# Fitting a minibinder to an Actinophytocola oryzae transcriptional activator

Target, a transcriptional activator from Actinophytocola oryzae, or possibly one domain of it: MARGPAQALSLVDALAMDKRLTGHHRLHAVRAHLLEMSGDTEGALAEYRLAAGLTRSLPEQRYLHTRAAALATRTRHPSWPARPGQPG

Starting binder, 76 residues: SEEEEEEEEILRRIRILARKLRRIARYFPPYRPIVRSLYSLISGGDPSIYEPLLGLIEIIIEVYGEDVEEEEEEEQ

Structure prediction before any mutation:
């Protein structure tokens, strides 16, 4: 039974009702991580992008966008056609 | 081992912050069930969620920590 991530997500939802916390980028980064652990890749992608939009820190924006891009890449091509016989 | 050192550091950090969480719940009663849920999840023994849970604890303290200090100063 995967109780931990689901209960942690419920806790995040409760915290998000507090308007002093709702706009905090780290809340959404934590949510993205928990959704990723739960296998909800599309939800995680959305939350990573939201967190990146809420912070003014350029290193954090880059990290969060990198996480989002990695997830988007995995969901777009579970198997992709390789170009046959073409060394670069 | 590196894994044991990292886990122990997370738990040590949580123990330090737990005193502040209890004080926040004391002055902001809607946080009492939230803090109880945090303790229950940490005690449940899934180490993979300890780092996300620590992050939530740090956010709560960042937002409410000064308010607790202000309330205690007014009592003096």
């Amino acid at each position: 039974m995967a109780r931990g991530p689901a209960q942690a997500l419920s806790l995040v939802d409760a915290l998000a009702m507090d308007k002093r916390l709702t706009g905090h980028h780290r809340l959404h980064a934590v949510r993205a991580h928990l959704l990723e652990m739960s296998g909800d890749t599309e939800g995680a992608l959305a939350e990573y992008r939201l967190a990146a939009g809420l912070t003014r820190s350029l290193p954090e924006q880059r990290y969060l966008h990198t996480r989002a891009a990695a997830l988007a890449t995995r969901t777009r091509h579970p198997s992709w056609p390789a170009r046959p016989g073409q060394p670069g | 081992s590196e894994e044991e050192e990292e886990e122990e550091e997370i738990l040590r950090r949580i123990r330090i912050l737990a005193r502040k969480l209890r004080r926040i719940a004391r002055y902001f009663p809607p946080y009492r069930p939230i803090v109880r849920s945090l303790y229950s999840l940490i005690s449940g023994g899934d180490p993979s969620i300890y780092e996300p849970l620590l992050g939530l604890i740090e956010i709560i303290i960042e937002v409410y920590g000064e308010d607790v200090e202000e309330e205690e100063e007014e009592e003096q």

The site was a largely helical surface of the target, with a hydrophobic centre at L11, V12, L15, L27 and V30. Its G4, P5, H33, L34 and M37 formed one end, and its D18, R20, H24 and R26 made the other end polar. The binder lay across it with helices 2 and 3. All structures and binding changes here were computed, and none was confirmed by measurement.

Each design was made from the working design, meaning the best so far, and compared with it. Changes always refer to the binder.

## The two ends of the site

The first design combined I49→W and G55→Y in helix 3. I49 had rested on the target's G4 and P5, while G55 only grazed its R26. The pair was predicted to be strongly affinity-lowering. The tryptophan additionally reached the target's L34 and M37, and the tyrosine covered its R26 and V30, but the binder's E58 and E62 lost their polar bonds. The added bulk may have shifted the helix.

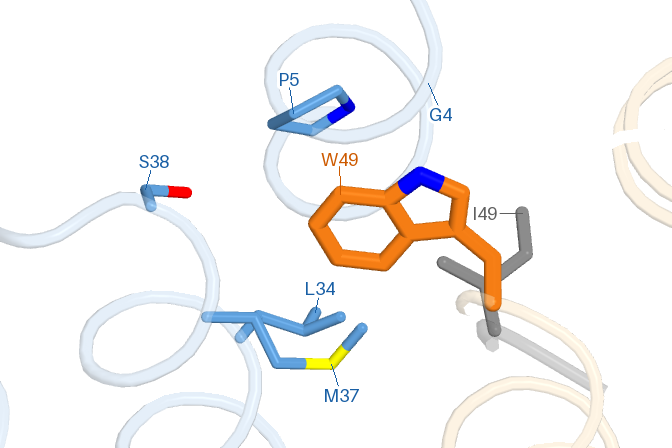
I49→W beside the target's G4, P5, L34 and M37, with the old side chain gray, the new one orange and target residues blue. Throughout, dashed lines are the polar contacts of just the one model drawn; the text counts only contacts that most of the models share.

Next came L38→T, L41→Y, I49→T and Y64→P. The first three residues had touched the target's L11, Q7/A8 and G4/P5 respectively, and Y64 had hydrogen-bonded to its D18. Predicted binding fell steeply, and no reliable complex emerged. Threonine offers less hydrophobic surface and proline disrupts helices, so there were several plausible causes.

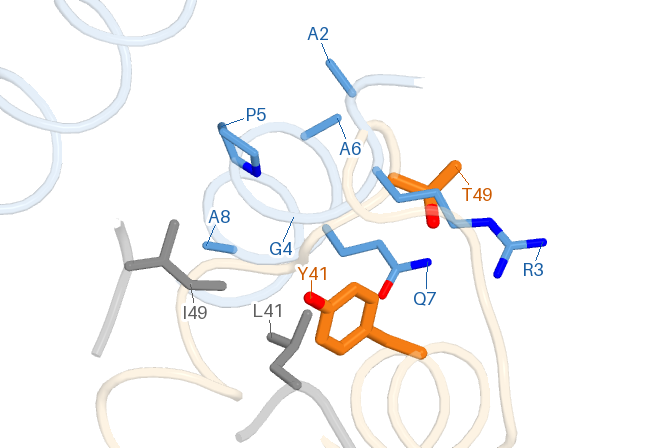
L41→Y and I49→T overlaid on the working design's pose, near the target's G4, P5, Q7 and A8.

Y31→K and L41→S altered helix 2, where Y31 had met the target's L15 and D18, and L41 its Q7 and A8. The modelled binder became less sticky. Lysine formed a salt bridge with D18 but left L15, and serine only brushed Q7 and L11. The new charge pair apparently did not repay the lost hydrophobic contact.

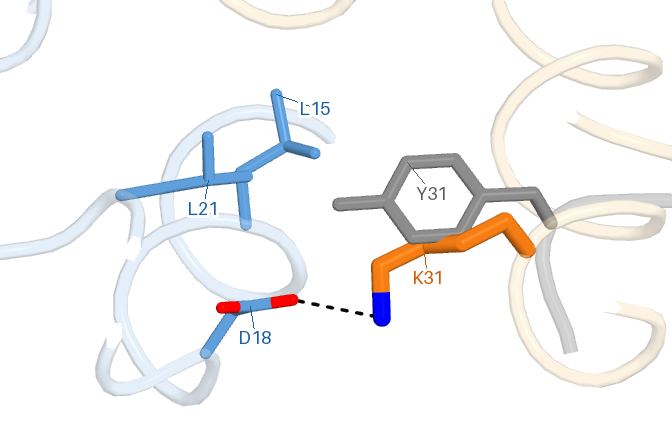
Y31→K with the target's L15, D18 and L21.

Y31→K returned with I34→V, G55→D and E58→G. Besides the Y31 contacts, these involved I34, against the target's L11 and L15, and G55 and E58, beside its R26. Computed affinity decreased greatly. Lysine again paired with D18, valine kept both leucines, and aspartate took over E58's salt bridge to R26, while the binder's D67 lost the target's R20. Glycine and aspartate both favor helices poorly, which may have outweighed the pairing.

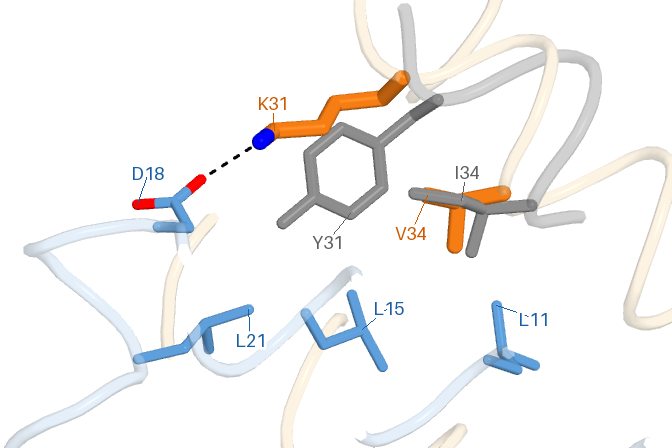
Y31→K and I34→V with the target's L11, L15, D18 and L21.

L41→M, I49→A, P52→K and D67→Q touched both ends. The old residues had contacted the target's Q7/A8, G4/P5, H33/L34 and R20 respectively. The set was predicted to be strongly affinity-lowering, leaving the binder's placement uncertain. A smaller side chain at 49 and the loss of the charge facing R20 could both have contributed.

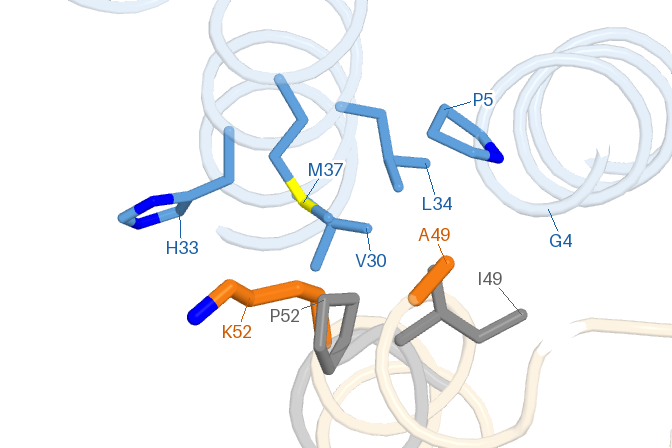
P52→K and I49→A near the target's G4, P5, H33, L34 and M37.

## The hydrophobic centre and its borders

L56→D, I60→Y, E62→K and Y64→W all lay in helix 3. L56 had nestled among the target's L11, V12, L15 and V30, I60 had touched its L15, and E62 and Y64 had hydrogen-bonded to its H24 and D18. The predicted direction was sharply downward, with no dependable docking. Burying aspartate among hydrocarbons is costly, making it the leading suspect.

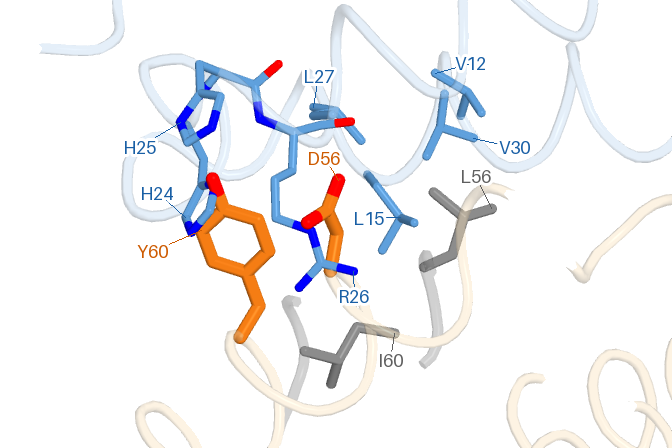
L56→D and I60→Y overlaid on the working design's pose, near the target's V12, L15, L27 and V30.

S37→R and P52→H followed. S37 had scarcely reached the target's L11, and P52 had sat against its H33 and L34. In the model, the binder became stickier. Arginine lay along L11 and hydrogen-bonded to the target's S10, while histidine kept the proline's partners. Arginine's long stem and polar tip seem suited to this border, though replacing proline may also have steadied helix 3. Both changes entered the working design.

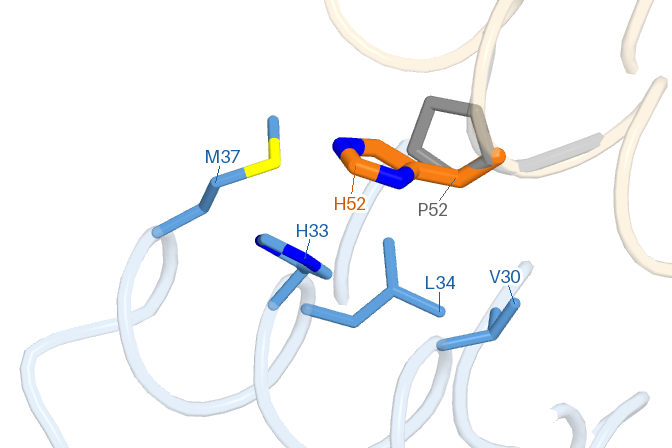
P52→H with the target's V30, H33, L34 and M37.

The next design carried L41→T, L56→Y, E58→D and D67→E. L41 had touched the target's Q7 and A8, L56 its V12, L15 and V30, and the two acids its R26 and R20. Expected affinity dropped greatly, and the complex could not be modelled with confidence. Both charges were conserved, so I suspect crowding by tyrosine at the centre, although altered reach elsewhere could matter.

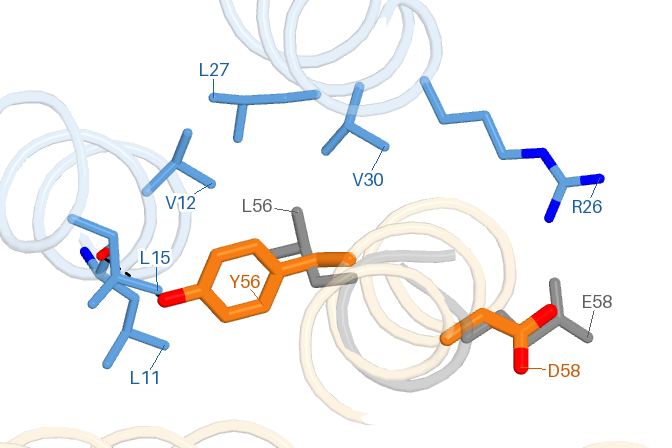
L56→Y and E58→D near the target's V12, L15, R26 and V30.

L41→M, G55→A, V63→T and E71→R were tried together. L41 had met the target's Q7 and A8, G55 had skimmed its R26, V63 had touched its R20 and L21, and E71 had no lasting partner. The combination was predicted to be affinity-enhancing. Methionine contacted Q7 and L11, and threonine kept valine's contacts, including a backbone hydrogen bond to R20. Alanine made only glancing contact and arginine none that persisted. Better fit at 41 or a firmer helix at 55 might explain the gain, but methionine had also appeared in a losing set. All four joined the working design.

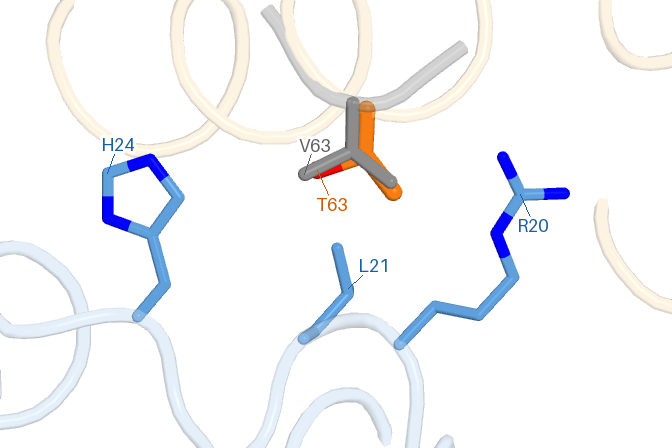
V63→T with the target's R20, L21 and H24.

Y31→F and L38→M came next. Y31 had touched the target's L15 and hydrogen-bonded to its D18, and L38 had leaned on its L11. Predicted binding moved in neither direction. Phenylalanine gave up the hydrogen bond but touched L15 and L21, and methionine kept L11. The ring therefore seemed more important than its hydroxyl. Neither change was kept.

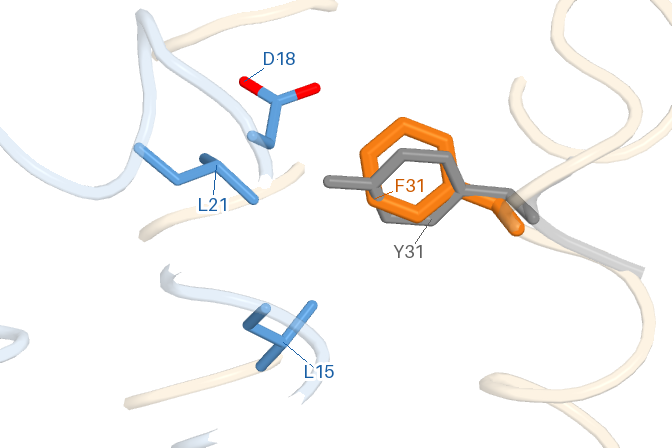
Y31→F with the target's L15, D18 and L21.

I34→T, M41→V, D46→N and E58→A formed the next set. I34 had touched the target's L11 and L15, M41 its Q7 and L11, the loop residue D46 had grazed its G4 and P5, and E58 had paired with its R26. The modelled binder was far less sticky. Asparagine contacted G4, but positions 34 and 41 both lost L11, and the salt bridge disappeared. Shorter side chains probably left the centre poorly covered.

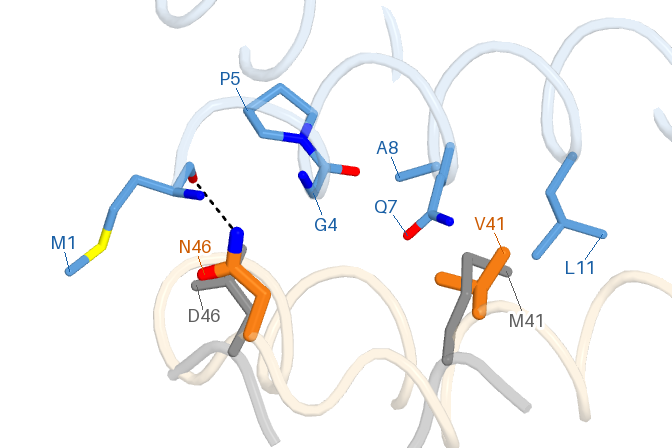
M41→V and D46→N near the target's G4, P5, Q7 and L11.

L56→D was then paired with E58→L. L56 had contacted the target's L11, V12, L15 and V30, and E58 its R26. Computed affinity decreased greatly, and no trustworthy arrangement was found. The likely trouble was reversed chemistry, with a charge facing the hydrophobic patch and a hydrocarbon facing arginine.

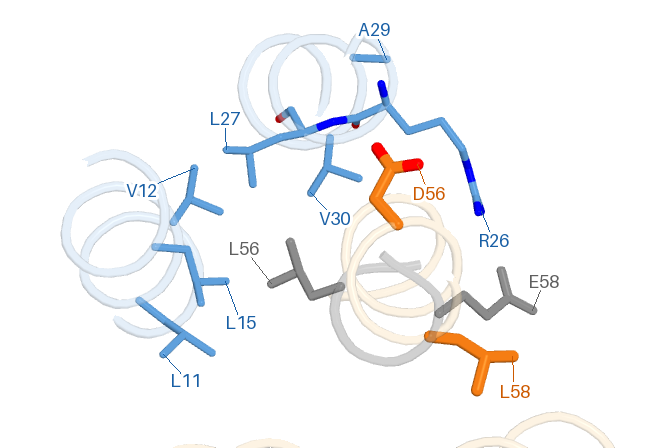
L56→D and E58→L overlaid on the working design's pose, near the target's L11, V12, L15, R26 and V30.

## The flanks of helices 2 and 3

S48→R and V68→A lay toward opposite ends of helix 3. S48 had only just reached the target's M37, and V68 had no persistent contact. The pair was predicted to be affinity-enhancing. Arginine settled against M37, alanine stayed clear of the target, and the binder's Y64 gained further contact with the target's D18. Arginine's reach or alanine's preference for helices could be responsible. Both were carried into the working design.

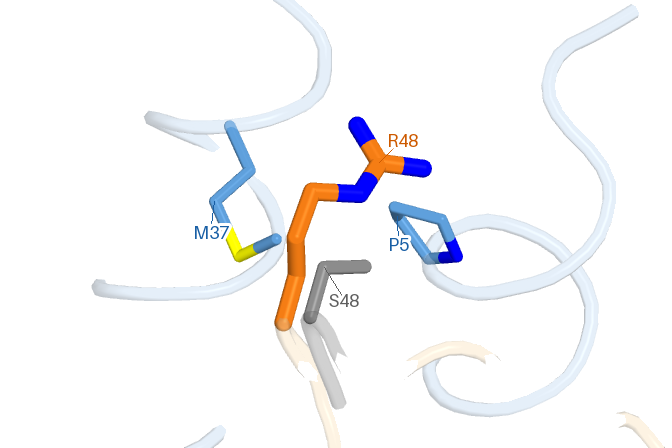
S48→R with the target's P5 and M37.

R48→F and I59→F replaced the residue against the target's M37 and the one among its H24, R26 and L27. Predicted binding went steeply downward. F48 hardly met M37, and although F59 added the target's L21, the binder's E58 lost its salt bridge to R26. The larger ring at 59 may have disturbed that pairing.

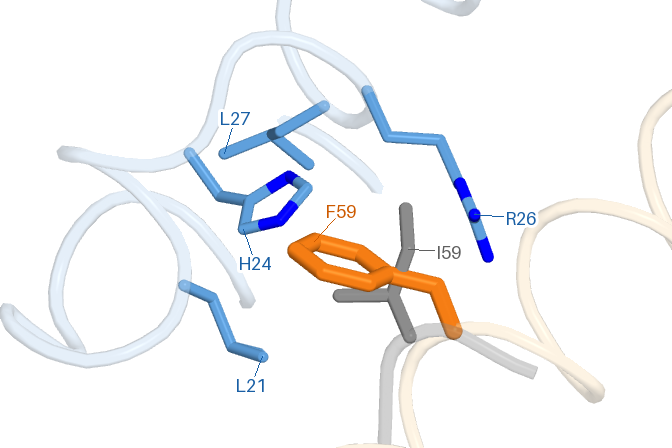
I59→F with the target's L21, H24, R26 and L27.

I34→T, D46→E, R48→Y and T63→V followed. I34 had touched the target's L11 and L15, D46 had brushed its G4 and P5, R48 had met its M37, and T63 its R20 and L21. The binder was modelled as less sticky. Glutamate hydrogen-bonded to the G4 backbone, and tyrosine and valine kept their predecessors' partners, but threonine lost L15. As before, threonine at 34 reached only one of the two leucines, a plausible cause.

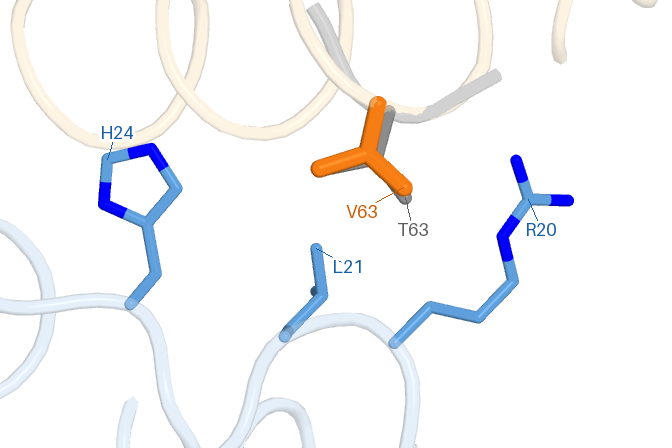
T63→V with the target's R20, L21 and H24.

Then came I34→L, R37→K, I59→T and E62→K. I34 had met the target's L11 and L15, R37 its S10 and L11, I59 its H24, R26 and L27, and E62 its H24. Expected affinity decreased greatly, with no well-defined complex. Threonine may have underfilled the site at 59, and lysine at 62 would bring positive charge to an arginine-rich region of the target.

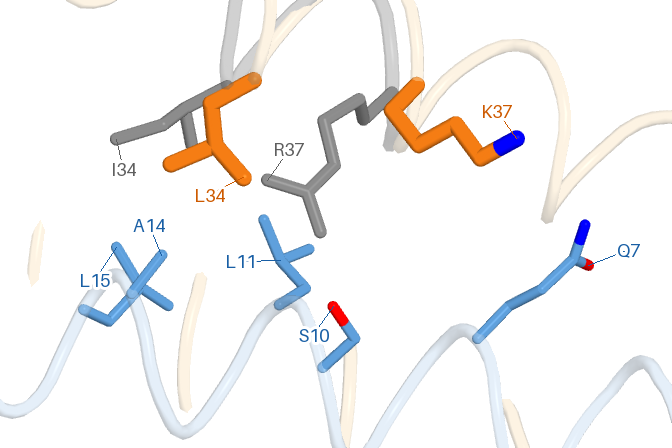
R37→K and I34→L overlaid on the working design's pose, near the target's S10, L11 and L15.

Y31→A, R37→Y, M41→Y and D46→E were also combined. Y31 had contacted the target's L15 and D18, R37 its S10 and L11, M41 its Q7, A8 and L11, and D46, faintly, its G4 and P5. The set was predicted to be strongly affinity-lowering, and its docking was unresolved. Removing one ring while crowding two others near L11 may have spoiled the fit of helix 2.

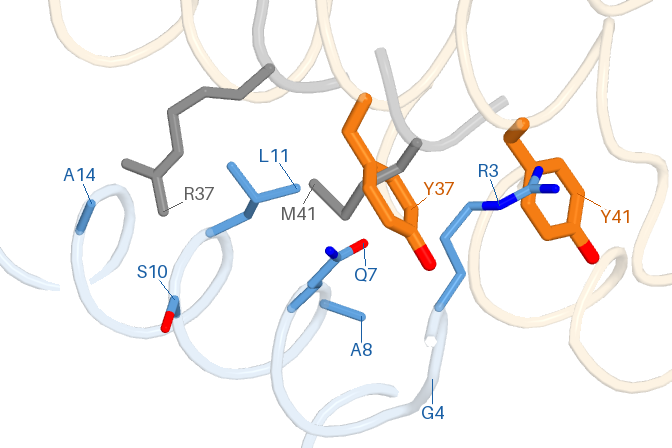
R37→Y and M41→Y near the target's Q7, A8, S10 and L11.

I49→W reappeared with Y64→L. I49 had rested on the target's G4 and P5, and Y64 had hydrogen-bonded to its D18 and leaned on its R20. The predicted direction was downward. Tryptophan again reached the target's L34 and M37, but leucine lost D18, and the binder's T63 and D67 lost their bonds to R20. The tyrosine may have helped organize this polar end, though the tryptophan could share the blame.

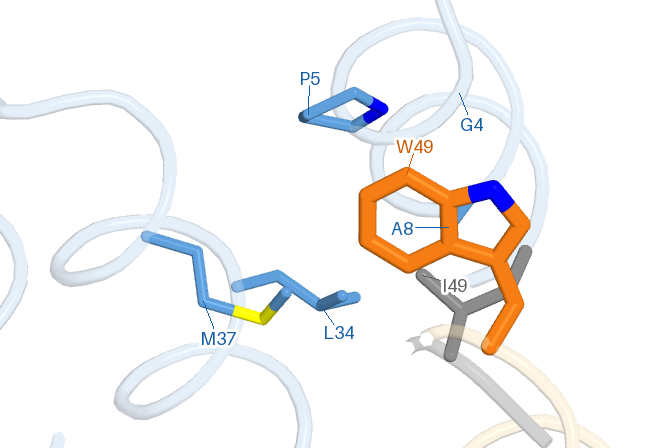
I49→W with the target's G4, P5, A8, L34 and M37.

## The whole interface

The best design came from adding S48→R and V68→A, and it also retained S37→R, P52→H, L41→M, G55→A, V63→T and E71→R. Its predicted binding was far better than the starting binder's, and its interface was modelled with confidence.

Final binder: SEEEEEEEEILRRIRILARKLRRIARYFPPYRPIVRRLYSMISGGDPRIYEHLLALIEIIIETYGEDAEEREEEEQ

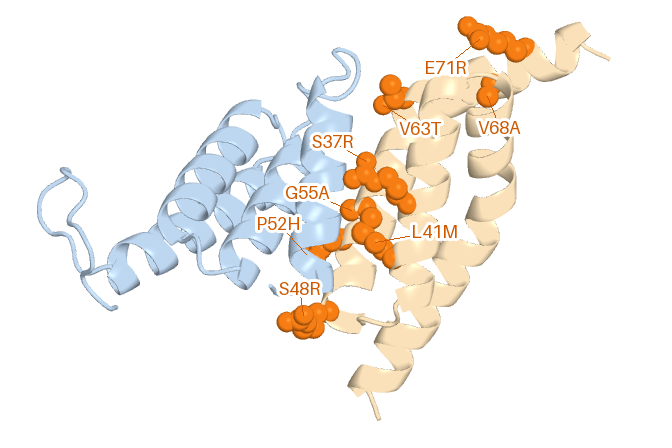
The final complex, with the target pale blue, the binder pale orange and side chains that differ from the start as orange spheres.

Because changes always came in groups, the preferences at individual positions are inferences. The predictions favored medium-sized hydrophobic side chains over the target's central patch, supplied by the binder's I34, L38, M41, L56, I59 and I60, with I49 over the target's G4 and P5. Position 31 suited an aromatic ring, and 38 appeared to accept methionine.

At the borders, they favored long side chains, with the binder's R37 at the target's S10 and L11 and R48 at its M37, along with H52 at its H33 and L34. Alanine at 55 and threonine at 63 also belonged to a favored set. The polar end was best served by keeping the binder's E58, E62, Y64 and D67 opposite the target's R26, H24, D18 and R20 respectively.

The predictions disfavored designs with aspartate or tyrosine at 56, smaller side chains at 34, serine, threonine or valine at 41, or new aromatic bulk at 41, 49, 55 or 59. Extra contacts from a large ring did not pay off in designs that also lost the surrounding salt bridges and hydrogen bonds.